# Fitting an antibody to ZapC

An arginine, touched by both antibody chains, stands out among the acidic and hydrophobic residues of this site on ZapC, a cell division protein from Idiomarina loihiensis.

Target sequence: MESESHWLWLFNTESGKLSVKLSDTDVFDTPYKPSQLVNIHFNEQMMDIEDATTFQIVSETLEAYPADKMPCAPQNAALNATAWCRFGRPQMPQSWHFQKSDISEWPLERRLCELNSGFDQGLFLILDTDDEFATCLLLSEGMQLSAIKSLRQYHVIKVTLNRLLPATVDLALSAQSNWGQQLA

Starting antibody Fv: VH: QVQLVQSGAEVKKPGASVKLSCKASGYTFTEYYINWVRQAPGKGLEWIARIYPGSGSTYYNEKFKGRATLTADKSTSTAYMQLSSLRSEDTAVYFCARDTYAYWLKGYFDYWGQGTTVTVSS VL: DIVMTQSPSSLSASVGDRVTITCKASQGISSYVAWYQQKPGKAPKALIYSASTLQSGVPDRFTGSGSGTDFTLTISSLQPEDFADYFCQQHNSYPLTFGGGTKVEIK

All structures and changes in binding here are computed predictions, unconfirmed by measurement. Antibody residues carry HC (heavy chain) or LC (light chain), and unprefixed residues belong to ZapC. Numbering runs sequentially along each chain.

At the start, HC Trp104 in CDR-H3 nestles against that arginine, Arg111, along with Ile57, Val58, Thr61, Leu125 and Leu127, and hydrogen bonds to the Ile126 backbone. HC Tyr103 lies along the strand from Ile126 to Thr129. Each trial mutates the incumbent, the best design so far, and is compared with it.

## The loops around the site

Problem 1. True or false: HC Ser55 to Arg in CDR-H2, with LC Gly28 to Asp in CDR-L1, weakens predicted binding.

Solution. True, and by a wide margin. HC Ser55 originally hydrogen bonds to Asp131, while LC Gly28 has no lasting contact. The variant cannot be placed reliably on ZapC, so contacts cannot show which mutation is responsible. The starting design stays.

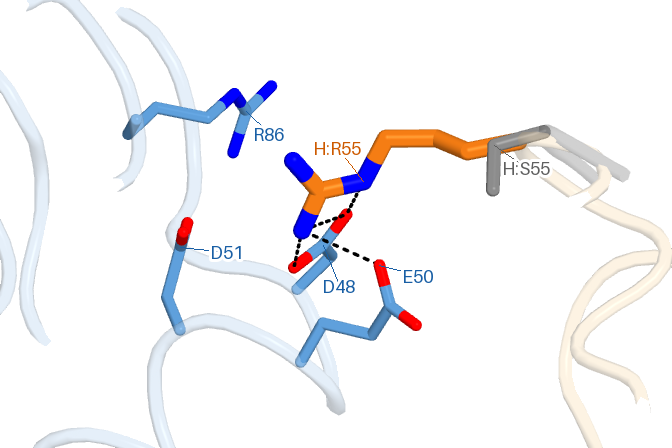
HC Ser55 to Arg with ZapC Asp48, Glu50, Asp51 and Arg86, the old binder overlaid on the new pose (old side chain gray, new orange, target residues blue). In every panel, a dashed line is a polar contact in that particular model; some don't hold up in repeat predictions, and the text doesn't count them.

Problem 2. If we introduce HC Tyr101 to Pro, LC Ser31 to Asn and LC Thr53 to Ile, should we expect improvement?

Solution. No, expect a probable decline. In CDR-L2, LC Thr53 touches Ile49 and hydrogen bonds to ZapC's own Thr53; isoleucine, lacking a hydroxyl, rests against Gln56 instead. LC Asn31 preserves serine's hydrogen bond to Glu60, and HC position 101 has no steady partner either way. Elsewhere, HC Leu105 reaches Ile57 and HC Lys106 pairs with Asp128, but HC Trp104 loses its backbone bond. The lost hydrogen bonds may outweigh the gains. Nothing is kept.

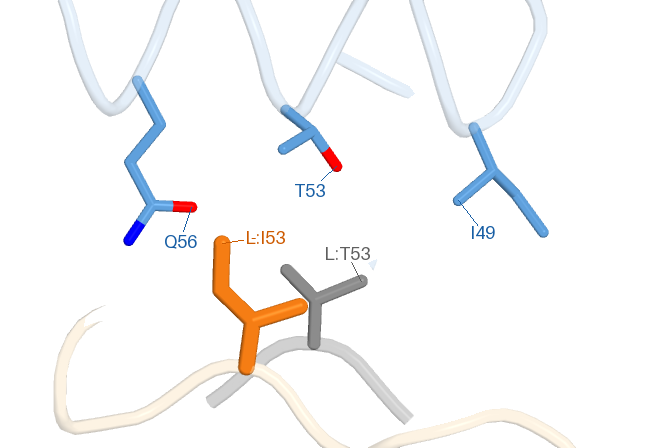
LC Thr53 to Ile, with ZapC Ile49, Thr53 and Gln56.

Problem 3. What do HC Tyr101 to Pro and HC Leu105 to Phe, both in CDR-H3, do to the predicted strength of the complex?

Solution. They weaken it greatly, and both are dropped. HC Leu105 originally leans on helical Thr53, while HC Tyr101 holds nothing steadily. A bulky ring might fit poorly against the helix, but the variant has no dependable modelled position to support that guess.

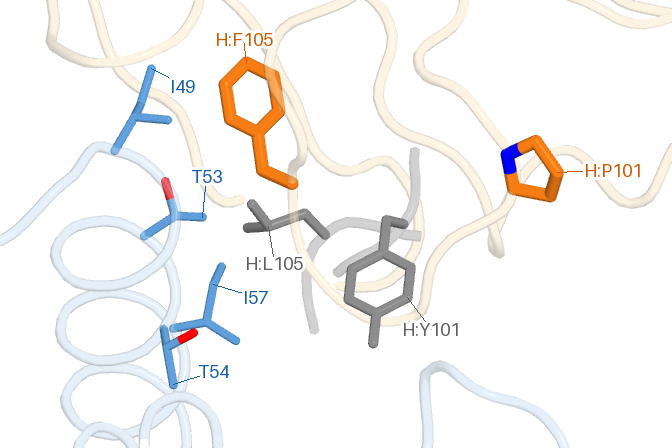
HC Leu105 to Phe and HC Tyr101 to Pro, with ZapC Ile49, Thr53, Thr54 and Ile57.

## CDR-H2, CDR-H3 and the acidic patches

Problem 4. Might a variant combining HC Tyr52 to Lys, HC Ser55 to Arg, HC Ser57 to Tyr, HC Ala102 to Arg and LC Leu96 to Tyr be expected to bind more poorly?

Solution. No; it is predicted to bind far better and becomes the incumbent. Where HC Ala102 only grazes Glu50, arginine forms salt bridges with Asp48, Glu50 and Asp51, despite approaching the positive Arg86. HC Arg55 exchanges serine's hydrogen bond to Asp131 for a salt bridge with Glu132. HC Tyr57 also gives up a bond to Asp131, spreading across Asp130 to Glu132 and hydrogen bonding to the latter.

LC Tyr96 turns a glancing touch on Leu108 into packing, while HC Lys52 loses tyrosine's faint contact with Asp131. Matching positive side chains to acidic patches plausibly helps, but no single mutation can take the credit. HC Arg55, also present in trial 1, is evidently tolerated in this company.

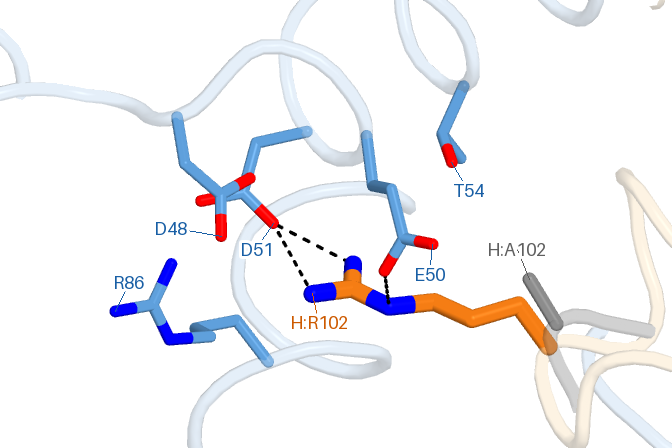
HC Ala102 to Arg, with ZapC Asp48, Glu50, Asp51, Thr54 and Arg86.

Problem 5. With HC Lys52 to Gln, would the antibody hold ZapC more firmly?

Solution. No, the predicted hold is about as firm as before. Neither side chain engages ZapC steadily, suggesting that this charge contributes little. HC Lys52 stays.

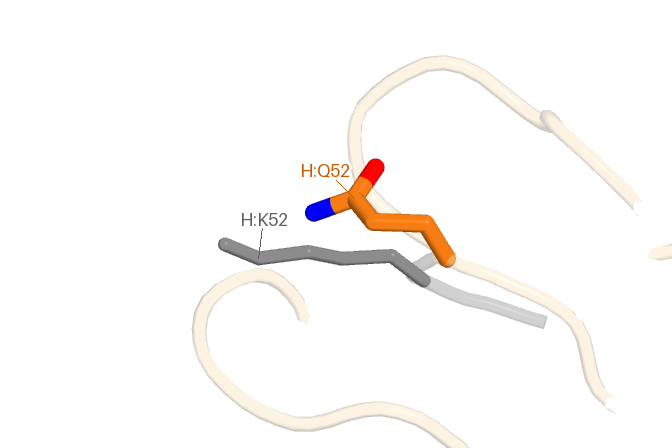
HC Lys52 to Gln, with no ZapC residue close enough to draw.

Problem 6. Pick the word for predicted binding after HC Tyr57 to Arg and LC Asn92 to Tyr: stronger or weaker?

Solution. Neither; it is about equal. HC Arg57 forms a salt bridge with Glu132 but gives up tyrosine's packing on Asp130 and Asp131, and HC Arg50 loses its bridge to Asp131. In CDR-L3, LC Tyr92 settles against Glu109, which asparagine only brushes. Gains and losses may cancel, and the incumbent stands.

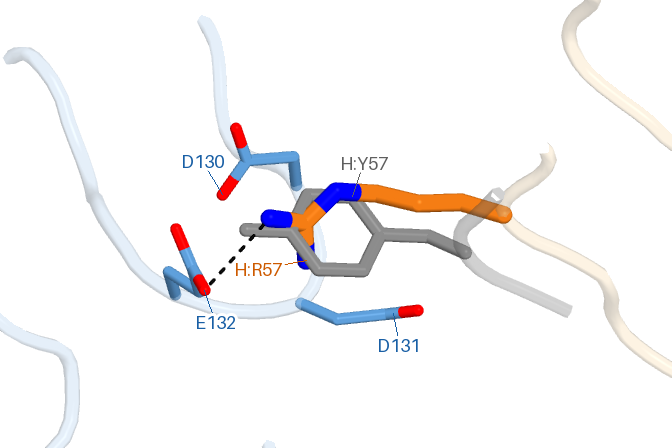
HC Tyr57 to Arg, with ZapC Asp130, Asp131 and Glu132.

Problem 7. True or false: HC Tyr57 to Ser with HC Lys106 to Arg weakens predicted binding.

Solution. False; predicted binding strengthens, and both mutations carry forward. HC Lys106 merely skims Leu108 and Thr129, whereas arginine makes a salt bridge with Asp128 and a hydrogen bond to the Thr129 backbone. Its broad guanidinium group may suit serving both partners at once. HC Ser57 trades tyrosine's wider coverage for its original bond to Asp131. Elsewhere, HC Tyr103 gains a hydrogen bond to the Leu108 backbone, and LC Tyr32 packs against Arg111.

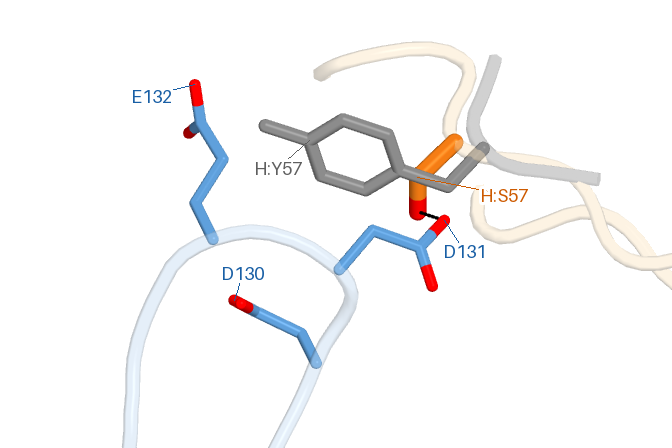
HC Tyr57 to Ser, with ZapC Asp130, Asp131 and Glu132.

## The rim and the framework

Problem 8. If we introduce HC Lys65 to Gln and HC Tyr101 to Pro, should we expect improvement?

Solution. No, expect no meaningful change. Neither the framework position nor the CDR-H3 position has a steady partner, before or after. HC Arg102 exchanges its Asp48 bridge for a hydrogen bond to Thr54, and some LC packing shifts from Thr53 to Ile57. Neither mutation is kept.

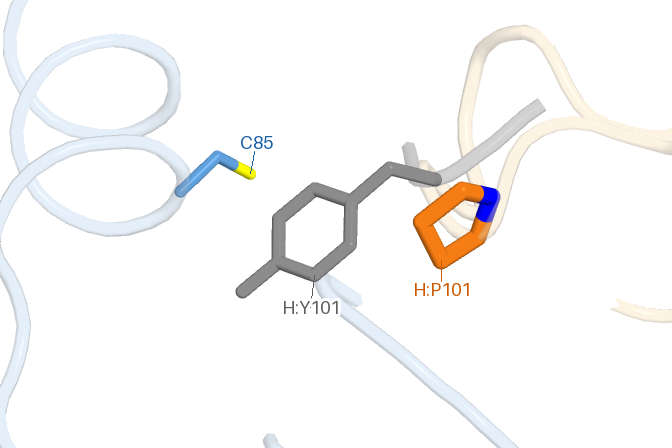
HC Tyr101 to Pro, with ZapC Cys85.

Problem 9. What do HC Ser57 to Tyr and HC Tyr101 to Pro do to the predicted strength of the complex?

Solution. Nothing notable, so the incumbent remains. HC Tyr57 again spans Asp130 to Glu132, bonding to Glu132 instead of Asp131, while HC Pro101 just brushes Asp128. Serine and tyrosine appear interchangeable here, which points to HC Arg106 as the likelier source of the gain in trial 7.

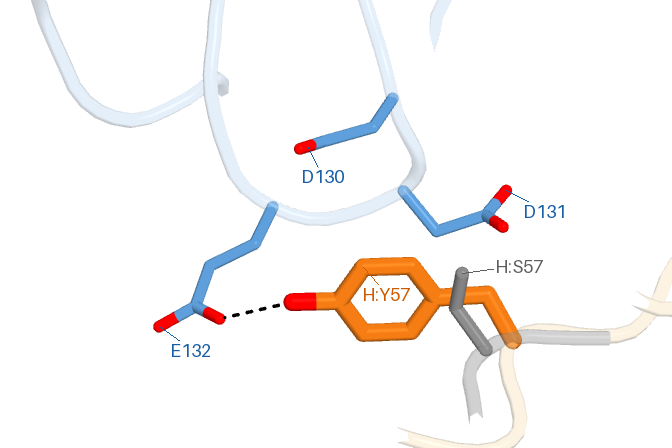
HC Ser57 to Tyr, with ZapC Asp130, Asp131 and Glu132.

Problem 10. Might the LC Gln55 to Tyr variant be expected to bind more poorly?

Solution. No; predicted binding is similar. Neither residue at this CDR-L2 position keeps contact with ZapC. HC Tyr108 gains a hydrogen bond to Glu50, while some packing disappears, including that of HC Trp104 on Ile57. The mutation is set aside.

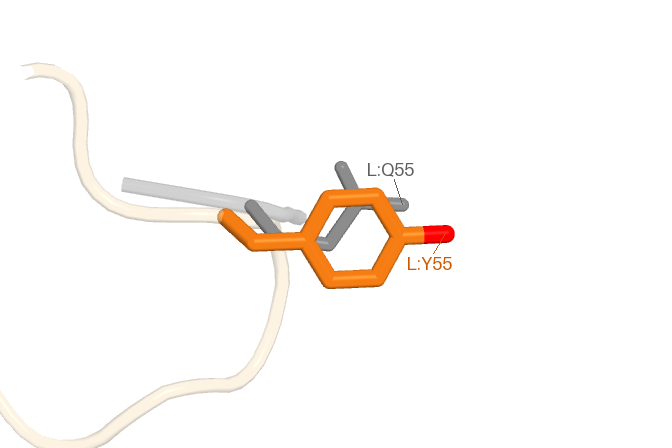
LC Gln55 to Tyr, with no ZapC residue near enough to show.

Problem 11. With HC Ser57 to Tyr, HC Lys65 to Gln, HC Tyr101 to Pro and LC Lys24 to Gln, would the antibody hold on more firmly?

Solution. No, it is predicted to hold about as firmly. HC Tyr57 and HC Pro101 behave much as in trial 9. Neither the lysines nor their replacements engage ZapC, which may explain why removing these charges matters little. The incumbent is unchanged.

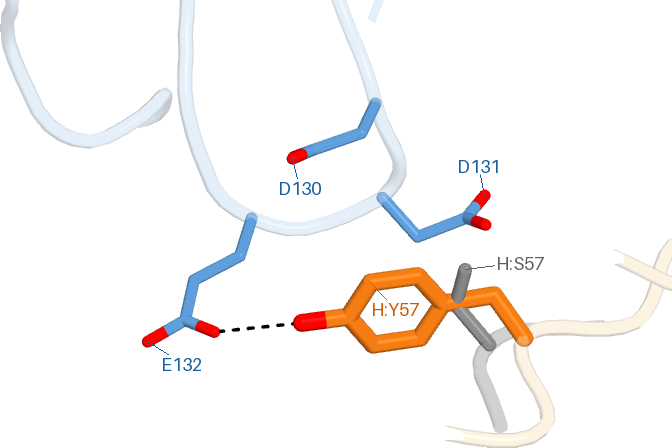
HC Ser57 to Tyr, beside ZapC Asp130, Asp131 and Glu132.

Problem 12. Pick the word for predicted binding after HC Ser57 to Tyr, HC Tyr101 to Pro and HC Tyr108 to Trp: stronger or weaker?

Solution. Stronger, though only slightly, and this variant becomes the incumbent. HC Tyr57 covers Asp131 and Glu132, again moving the hydrogen bond to Glu132, and HC Pro101 grazes Asp128. Only HC Trp108 separates this variant from trial 9, so it probably supplies the edge. Yet neither ring at that CDR-H3 position touches ZapC steadily, so contacts leave the gain unexplained.

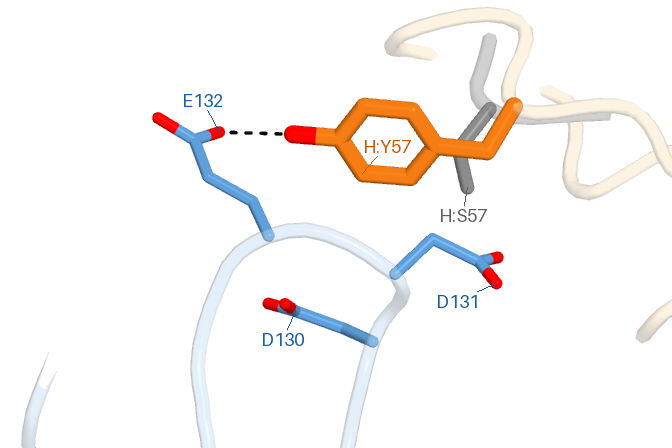
HC Ser57 to Tyr, shown with ZapC Asp130, Asp131 and Glu132.

## The hydrophobic centre and its outskirts

Problem 13. True or false: HC Trp104 to Tyr weakens predicted binding.

Solution. False; predicted binding barely shifts. The smaller ring loses Ile57, Thr61, Leu125 and Leu127 but lies against Val58, Arg111 and Ile126, retaining the hydrogen bond to the Ile126 backbone. An aromatic ring bearing a hydrogen bond donor may be enough here. HC Trp104 stays.

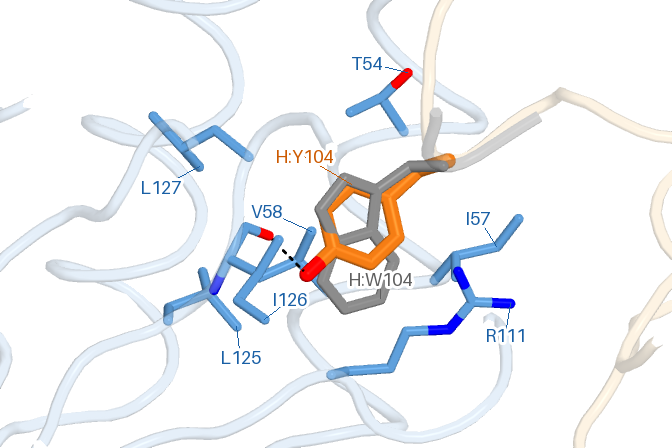
HC Trp104 to Tyr, with ZapC Thr54, Ile57, Val58, Arg111, Leu125, Ile126 and Leu127.

Problem 14. If we introduce HC Lys52 to Gln, HC Tyr57 to Ser and HC Lys65 to Gln, should we expect improvement?

Solution. No, expect much the same binding. The glutamines, like the lysines, find no steady partner, and HC Ser57 returns the hydrogen bond from Glu132 to Asp131. HC Arg55 gains Asp130 and Phe133 as partners but nears the positive Lys158, and LC Ser31 loses its bond to Glu60. These shifts may offset each other, and nothing carries forward.

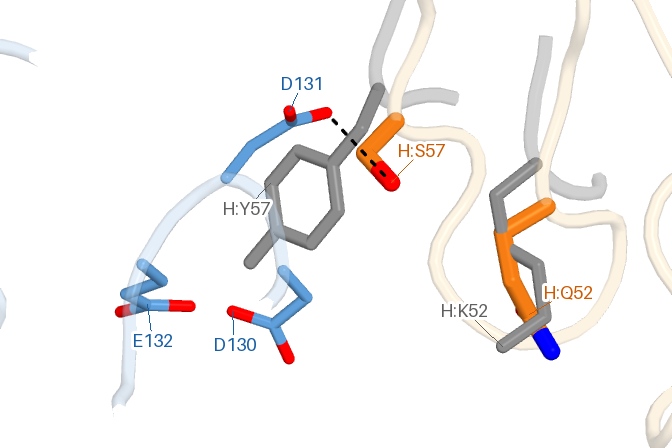
HC Tyr57 to Ser and HC Lys52 to Gln, with ZapC Asp130, Asp131 and Glu132.

Problem 15. What do HC Lys65 to Gln and LC Lys24 to Gln do to the predicted strength of the complex?

Solution. Nothing of note. These framework and CDR-L1 positions lack steady contacts before and after, again suggesting that charge without a partner does little. The incumbent stays.

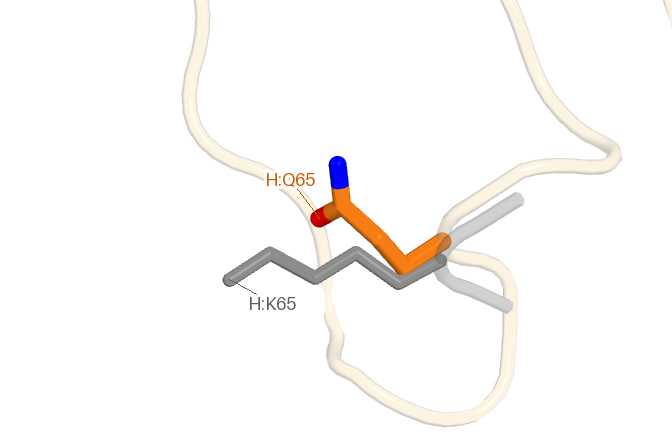
HC Lys65 to Gln, with no ZapC residue within drawing range.

## The whole interface

The best design comes from trial 12 and is predicted to bind far better than the start. Its new residues are HC Lys52, HC Arg55, HC Tyr57, HC Pro101, HC Arg102, HC Arg106, HC Trp108 and LC Tyr96.

Final sequence: VH: QVQLVQSGAEVKKPGASVKLSCKASGYTFTEYYINWVRQAPGKGLEWIARIKPGRGYTYYNEKFKGRATLTADKSTSTAYMQLSSLRSEDTAVYFCARDTPRYWLRGWFDYWGQGTTVTVSS VL: DIVMTQSPSSLSASVGDRVTITCKASQGISSYVAWYQQKPGKAPKALIYSASTLQSGVPDRFTGSGSGTDFTLTISSLQPEDFADYFCQQHNSYPYTFGGGTKVEIK

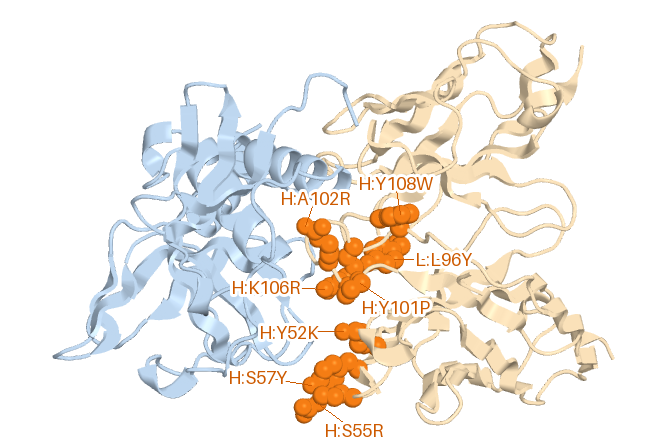
The final complex, with ZapC pale blue, the antibody pale orange and side chains that differ from the start as orange spheres.

The predictions favor an aromatic centre flanked by arginines. HC Tyr103 lies along the ZapC strand, and HC position 104 takes tryptophan or tyrosine, either of which bonds to the Ile126 backbone. Around them, HC Arg102 pairs with Glu50 and Asp51, HC Arg106 with Asp128, HC Arg50 with Asp131 and HC Arg55 with Glu132, although none is tested alone. HC position 57 accepts serine or tyrosine, and tryptophan seems slightly preferred at HC position 108. LC Tyr32 holds Arg111, while LC Tyr94 and LC Tyr96 cover Leu108.

The predictions give little reason to adjust charges that have no partner on ZapC. They also suggest caution with phenylalanine at HC position 105, aspartate at LC position 28 and, less certainly, removing the hydroxyl of LC Thr53, though each appears only alongside other mutations.